Q: What are the target and the starting design?

A: The target is a DUF4258 domain-containing protein from Lichenibacterium minor, possibly a single domain of it: MKERLRMAQANYKTETGVVRSVAANPSCHWIWTRHAREEMRNDQRVIADIQHALTNGHVDLIERKQDDVWRVLGRDLDGKPCGVACAVDEDIPSIKVITTF

The binder is a nanobody, numbered sequentially like the target: QVQLVESGGGLVQAGGSLRLSCAASGFTSSIYQMAWYRQAPGKEREWVAAIGVETDLTKYADSVKGRFTISRDNAKNTVYLQMNSLKPEDTAVYYCYVFSSRQYWGQGTQVTVSA

Every structure and outcome here is computed, not measured.

Q: How does the nanobody sit?

A: Its CDR1 and CDR2 meet the target's helical Arg37 and Arg41 and the stretch from Gln44 to Asp49. The binder's Lys59 forms salt bridges with target Asp49 and Asp78, while CDR3 reaches target Trp30, Trp32, Ile47 and Gln51. This design begins as the current lead.

Q: Binder Leu57, in CDR2, rests against the target's Gln44, Arg45 and Val46. How would L57H fare?

A: Likely on par with the current lead, which stays. The pose shifts and histidine keeps only Gln44. A new hydrogen bond from binder Gln103 to the target's Trp30 backbone may compensate.

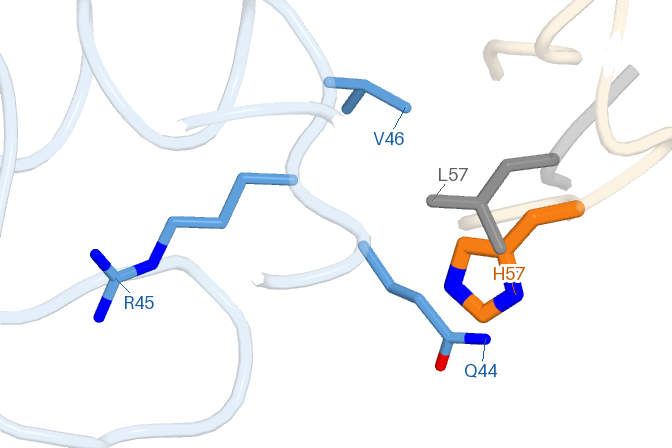
L57H beside target Gln44, Arg45 and Val46, with the old side chain gray, the new one orange and target residues blue. These views use one predicted model apiece and draw its polar contacts as dashes; the discussion ignores those that don't recur across predictions.

Q: Binder Gln33 hydrogen-bonds to the target's Ile47 and Ala48 backbone, and binder Glu54 pairs with target Arg37 and Arg41. Does Q33K/E54D tighten or loosen binding?

A: Loosened, the prediction suggests, with no reliable pose. Lysine may fit the backbone poorly, or aspartate may fall short of the arginines.

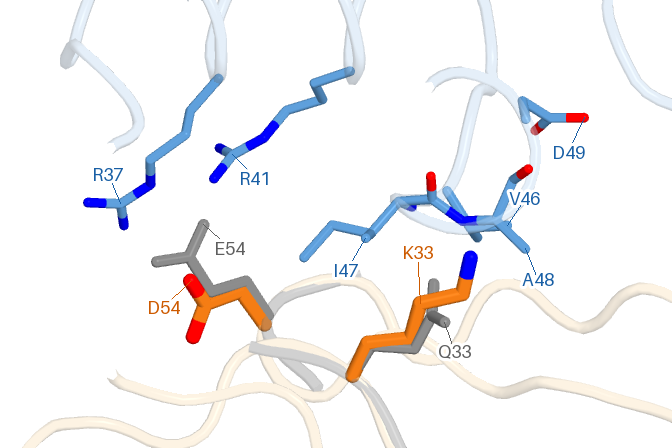
Q33K/E54D with target Arg37, Arg41, Ile47 and Ala48.

Q: If only that glutamate changed, through E54I, would the binder lose grip?

A: Yes, its predicted grip loosens, and its placement becomes uncertain. Isoleucine cannot form salt bridges, so the negative charge probably matters.

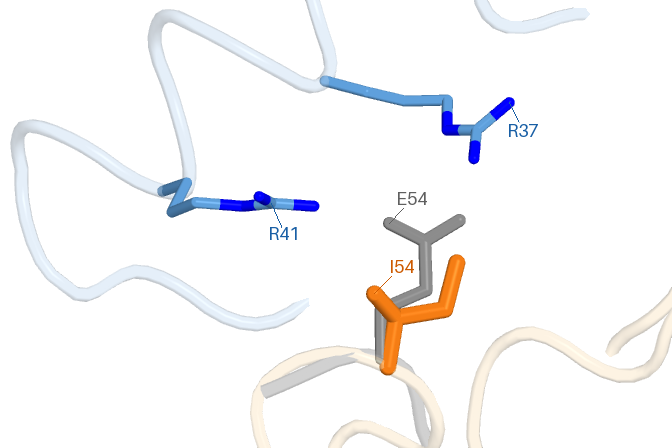
E54I with target Arg37 and Arg41.

Q: G52A/E54Y replaces the same glutamate and CDR2's Gly52, which grazes target Val46. How would it compare?

A: Likely worse than the current lead, with no dependable pose. Losing the charge again could suffice, leaving alanine's effect unknown.

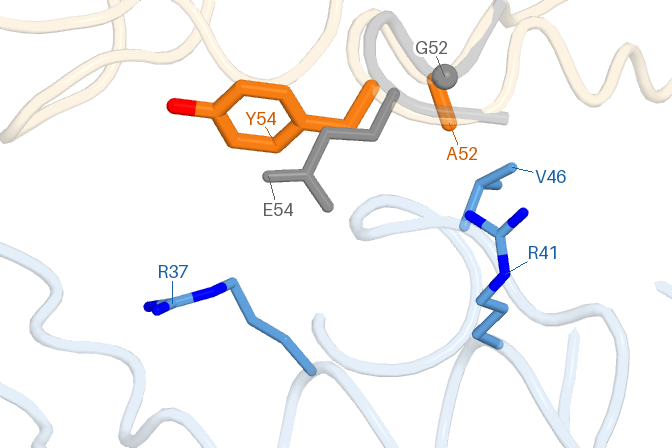
G52A/E54Y with target Arg37, Arg41 and Val46.

Q: Binder Ala50, also in CDR2, brushes target Val46, and Leu57 lies along the same loop. Is binding tighter or looser with A50V/L57D?

A: Looser in the model, which cannot place it confidently. Valine may crowd the loop, or aspartate may be repelled by the target's Asp78.

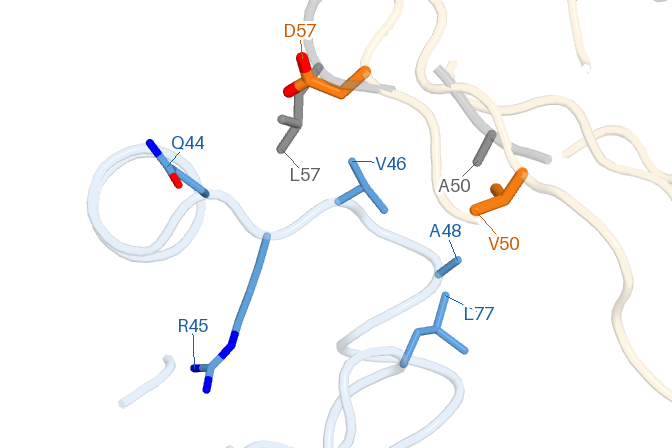
A50V/L57D with target Gln44, Arg45 and Val46.

Q: G52D/Q103K changes the glycine by target Val46 and CDR3's Gln103, which skims the target around Pro26, Trp30 and Gln51. Would grip slip?

A: Yes, it is expected to, and no clear pose emerges. A charge beside valine could be costly, but such faint original contacts explain little.

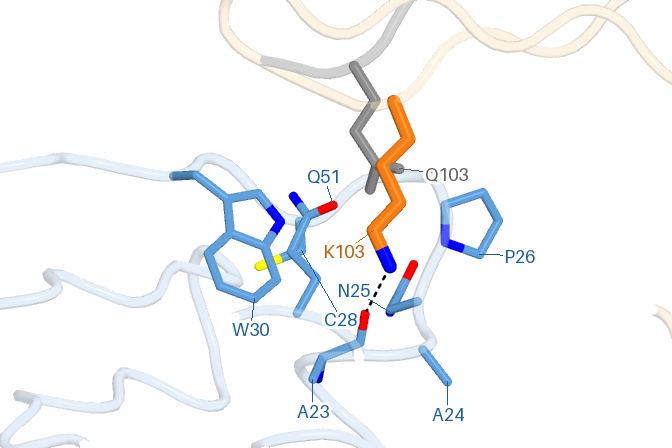
Q103K with target Pro26, Trp30 and Gln51.

Q: Binder Tyr32, in CDR1, leans on target Arg37, and Leu57 on the Gln44 loop. How would Y32D/L57K do?

A: Likely worse than the current lead. Without a trustworthy pose, the two effects cannot be separated.

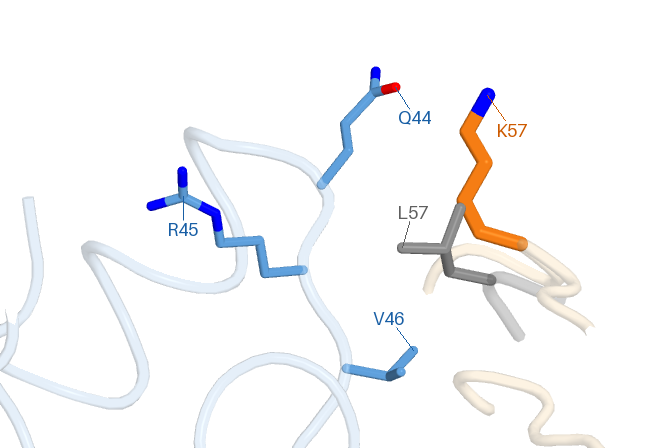
L57K with target Gln44, Arg45 and Val46.

Q: A50W/Y97N changes the alanine near target Val46 and CDR3's Tyr97, which hydrogen-bonds to target Gln51. Tighter or looser?

A: Looser, by prediction, with the binder's position unresolved. Tryptophan may be too bulky, or asparagine too short to reach.

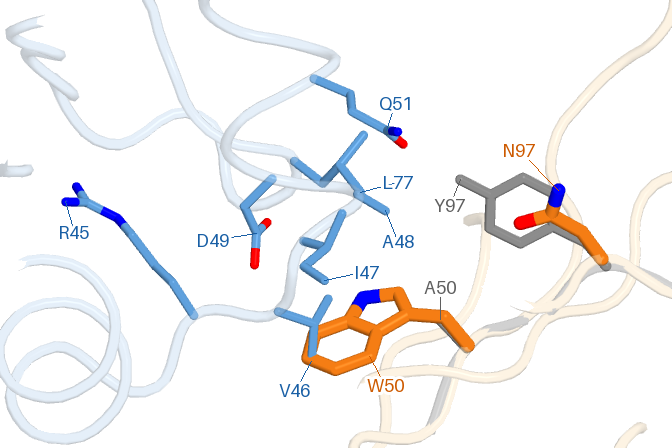
A50W/Y97N with target Val46, Ile47 and Gln51.

Q: Y32D/G52L replaces the tyrosine on target Arg37 and the glycine near target Val46. Would the binder lose grip?

A: No, its predicted grip tightens, and this becomes the current lead. Asp32 forms salt bridges with target Arg37 and Arg41, Leu52 settles against target Gln44 and Val46, and binder Ser100 gains a backbone hydrogen bond to Arg37. Charge pairing and added packing may both help. Y32D's earlier setback therefore seems to depend on its accompanying substitution.

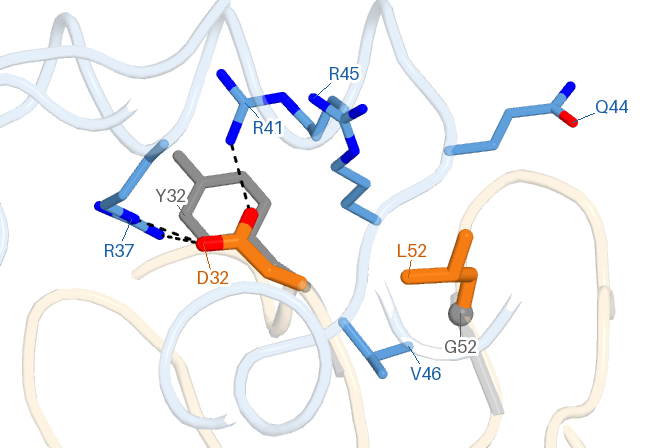
Y32D/G52L with target Arg37, Arg41, Gln44 and Val46.

Q: Binder Gln33 now contacts target Val46 and Ile47, bonding to the latter's backbone. CDR3's Phe99 lies against target Trp32, Arg37 and Ile47. How would Q33F/F99A fare?

A: Likely far worse than the current lead, with no credible pose. Phenylalanine cannot make glutamine's hydrogen bond, and alanine probably leaves a gap.

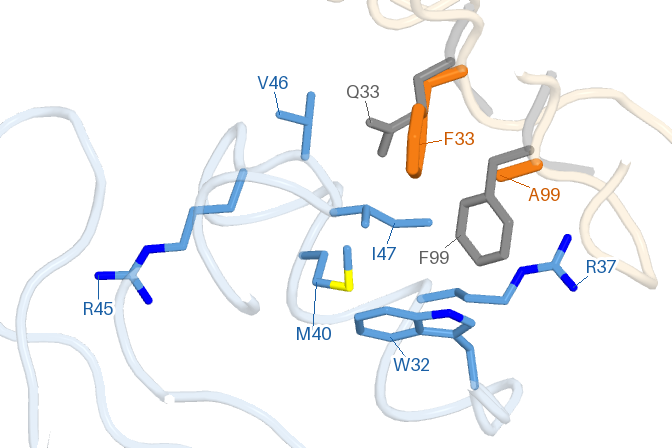
Q33F/F99A with target Trp32, Arg37, Val46 and Ile47.

Q: Binder Asp32 pairs with both target arginines, and Ser100's backbone bonds to Arg37. Does D32K/S100A tighten or loosen binding?

A: It loosens greatly in the prediction, and the pose becomes unreliable. Lysine facing two positive charges is the likelier cause, since alanine retains the backbone, though neither substitution is isolated.

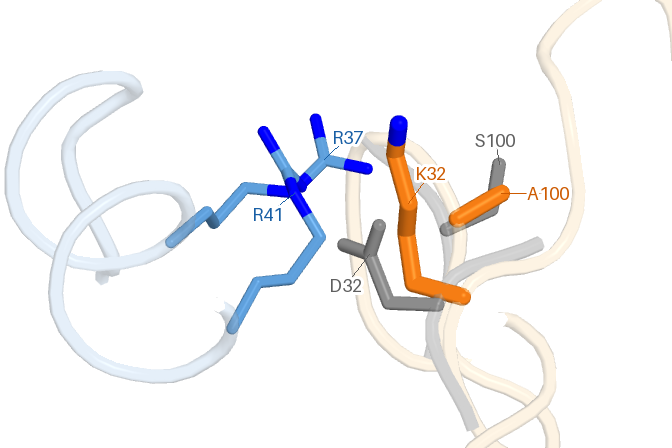
D32K/S100A with target Arg37 and Arg41.

Q: Binder Leu57 now rests on target Gln44, and Gln103 grazes target Trp30 and Trp32. Would L57M/Q103I cost any grip?

A: Yes, the modelled grip loosens. The pose shifts, with Met57 only skimming the target loop and Ile103 meeting target Gln51. Binder Gln33, Tyr97 and Phe99 gain contacts, but Asp32 loses its bridge to target Arg41, and binder Trp47 and Ala50 lose packing. Those losses apparently outweigh the gains.

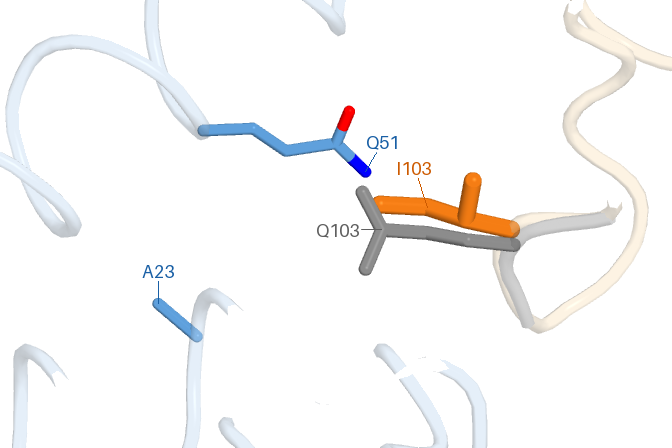
Q103I with target Ala23 and Gln51.

Q: A50E/L57I changes the alanine now seated on target Val46 and the leucine on target Gln44. How would it compare?

A: Likely far worse than the current lead, with no settled pose. Glutamate may bring unwelcome bulk and charge near the target's Val46 and Asp49, though isoleucine could contribute.

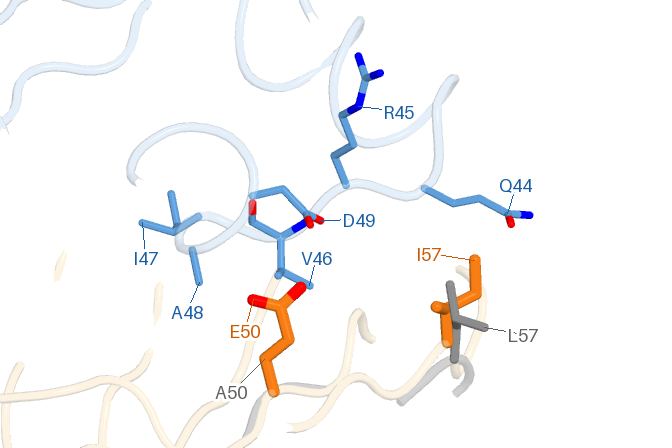
A50E/L57I with target Gln44, Val46 and Asp49.

Q: With L57R alone replacing that leucine on target Gln44, is binding tightened or loosened?

A: Tightened, according to the prediction, making this the current lead. Arg57 forms a salt bridge with target Asp78, plausibly thanks to its reach and charge. Lysine, also positive, appeared earlier without Leu52 and alongside another substitution, so the two are not directly comparable.

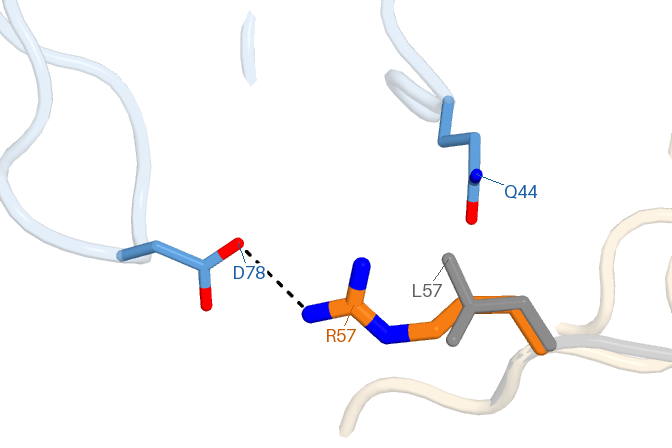
L57R with target Gln44 and Asp78.

Q: In CDR3, Tyr97 now sits on target Ile47, and Gln103 on target Trp32. Would Y97V/Q103R lose grip?

A: Yes, a large loss is predicted, with no convincing pose. Valine may be too small to cover Ile47, or arginine may fit poorly by the tryptophan.

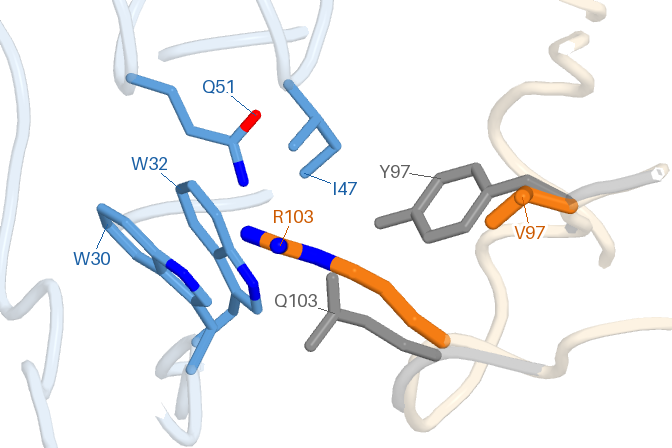
Y97V/Q103R with target Trp30, Trp32 and Ile47.

Q: Binder Gln33 touches target Val46 and Ile47 and bonds to Ile47's backbone. How would Q33N fare?

A: Likely far worse than the current lead. Asn33 keeps only Val46. Binder Lys59 loses its Val46 contact and Ser100 its bond to target Arg37, although binder Tyr37 gains one to target Gln51. The amide, one carbon shorter, apparently cannot reach the backbone.

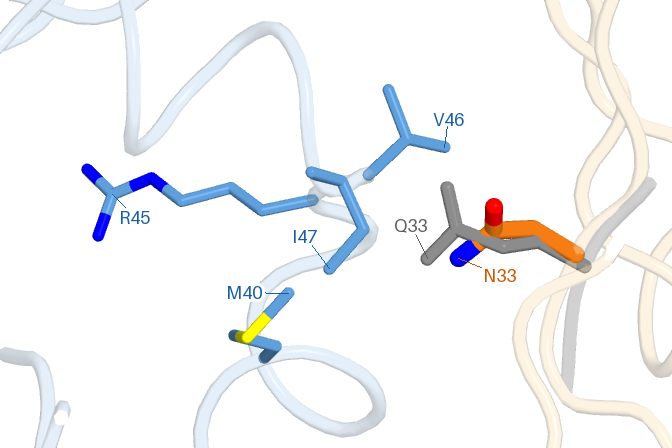
Q33N with target Val46 and Ile47.

Q: CDR2's Thr55 brushes target Gln44, and Phe99 contacts target Trp32, Arg37 and Ile47. Is binding tighter or looser with T55S/F99L?

A: Much tighter, by prediction, and this becomes the current lead. Ser55 still brushes Gln44, while Leu99 keeps Trp32 and Arg37. Both Leu99 and binder Gln33 stop packing against Ile47, but Leu52 adds target Arg45 and Gln103 hydrogen-bonds to target Trp32. Smaller side chains may let the surfaces settle together, though neither substitution can take sole credit.

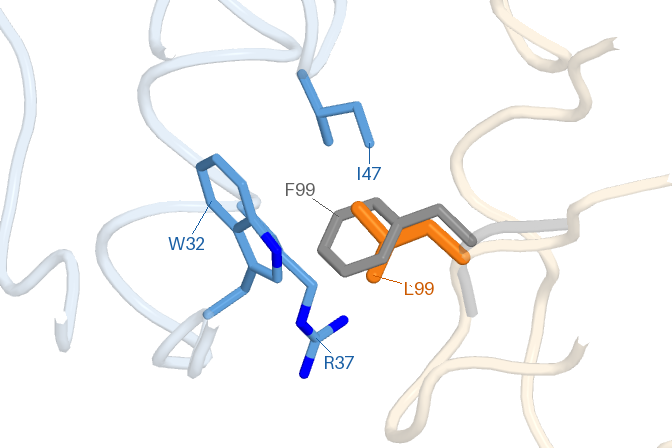
F99L with target Trp32, Arg37 and Ile47.

Q: Which design is best overall?

A: The one carrying Y32D/G52L/T55S/L57R/F99L, predicted to bind far better than the start, with a confidently modelled interface: QVQLVESGGGLVQAGGSLRLSCAASGFTSSIDQMAWYRQAPGKEREWVAAILVESDRTKYADSVKGRFTISRDNAKNTVYLQMNSLKPEDTAVYYCYVLSSRQYWGQGTQVTVSA

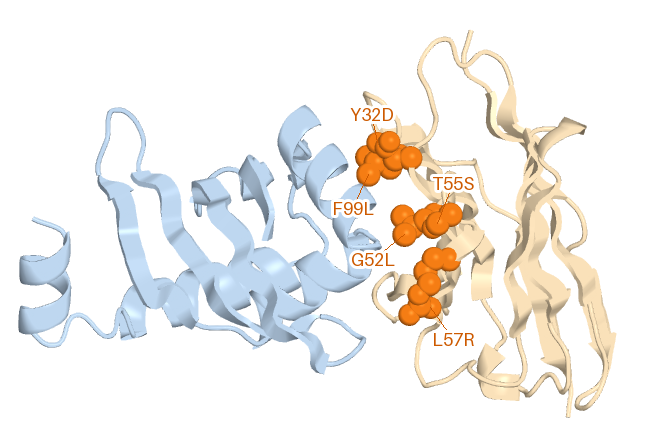
The final complex, target pale blue and binder pale orange, with side chains that differ from the start as orange spheres.

Q: What does this target want from a binder?

A: The predictions favor matching its two charged patches: acidic Asp32 and Glu54 facing the target's Arg37 and Arg41, and basic Arg57 and Lys59 facing its Asp78 and Asp49. Between them, the target's Val46 suits a small Ala50 and a hydrophobic Leu52, and its Ile47 backbone calls for the full-length amide of Gln33.

In CDR3, they favor Tyr97 over target Ile47, Leu99 against target Trp32 and Arg37, and Gln103 hydrogen-bonding at the target's two tryptophans.

They argue most directly against shortening Gln33 or replacing Glu54 with an uncharged residue. Paired substitutions also suggest avoiding positive charge at binder position 32, anything larger than alanine at 50, and very small side chains at 97 or 99.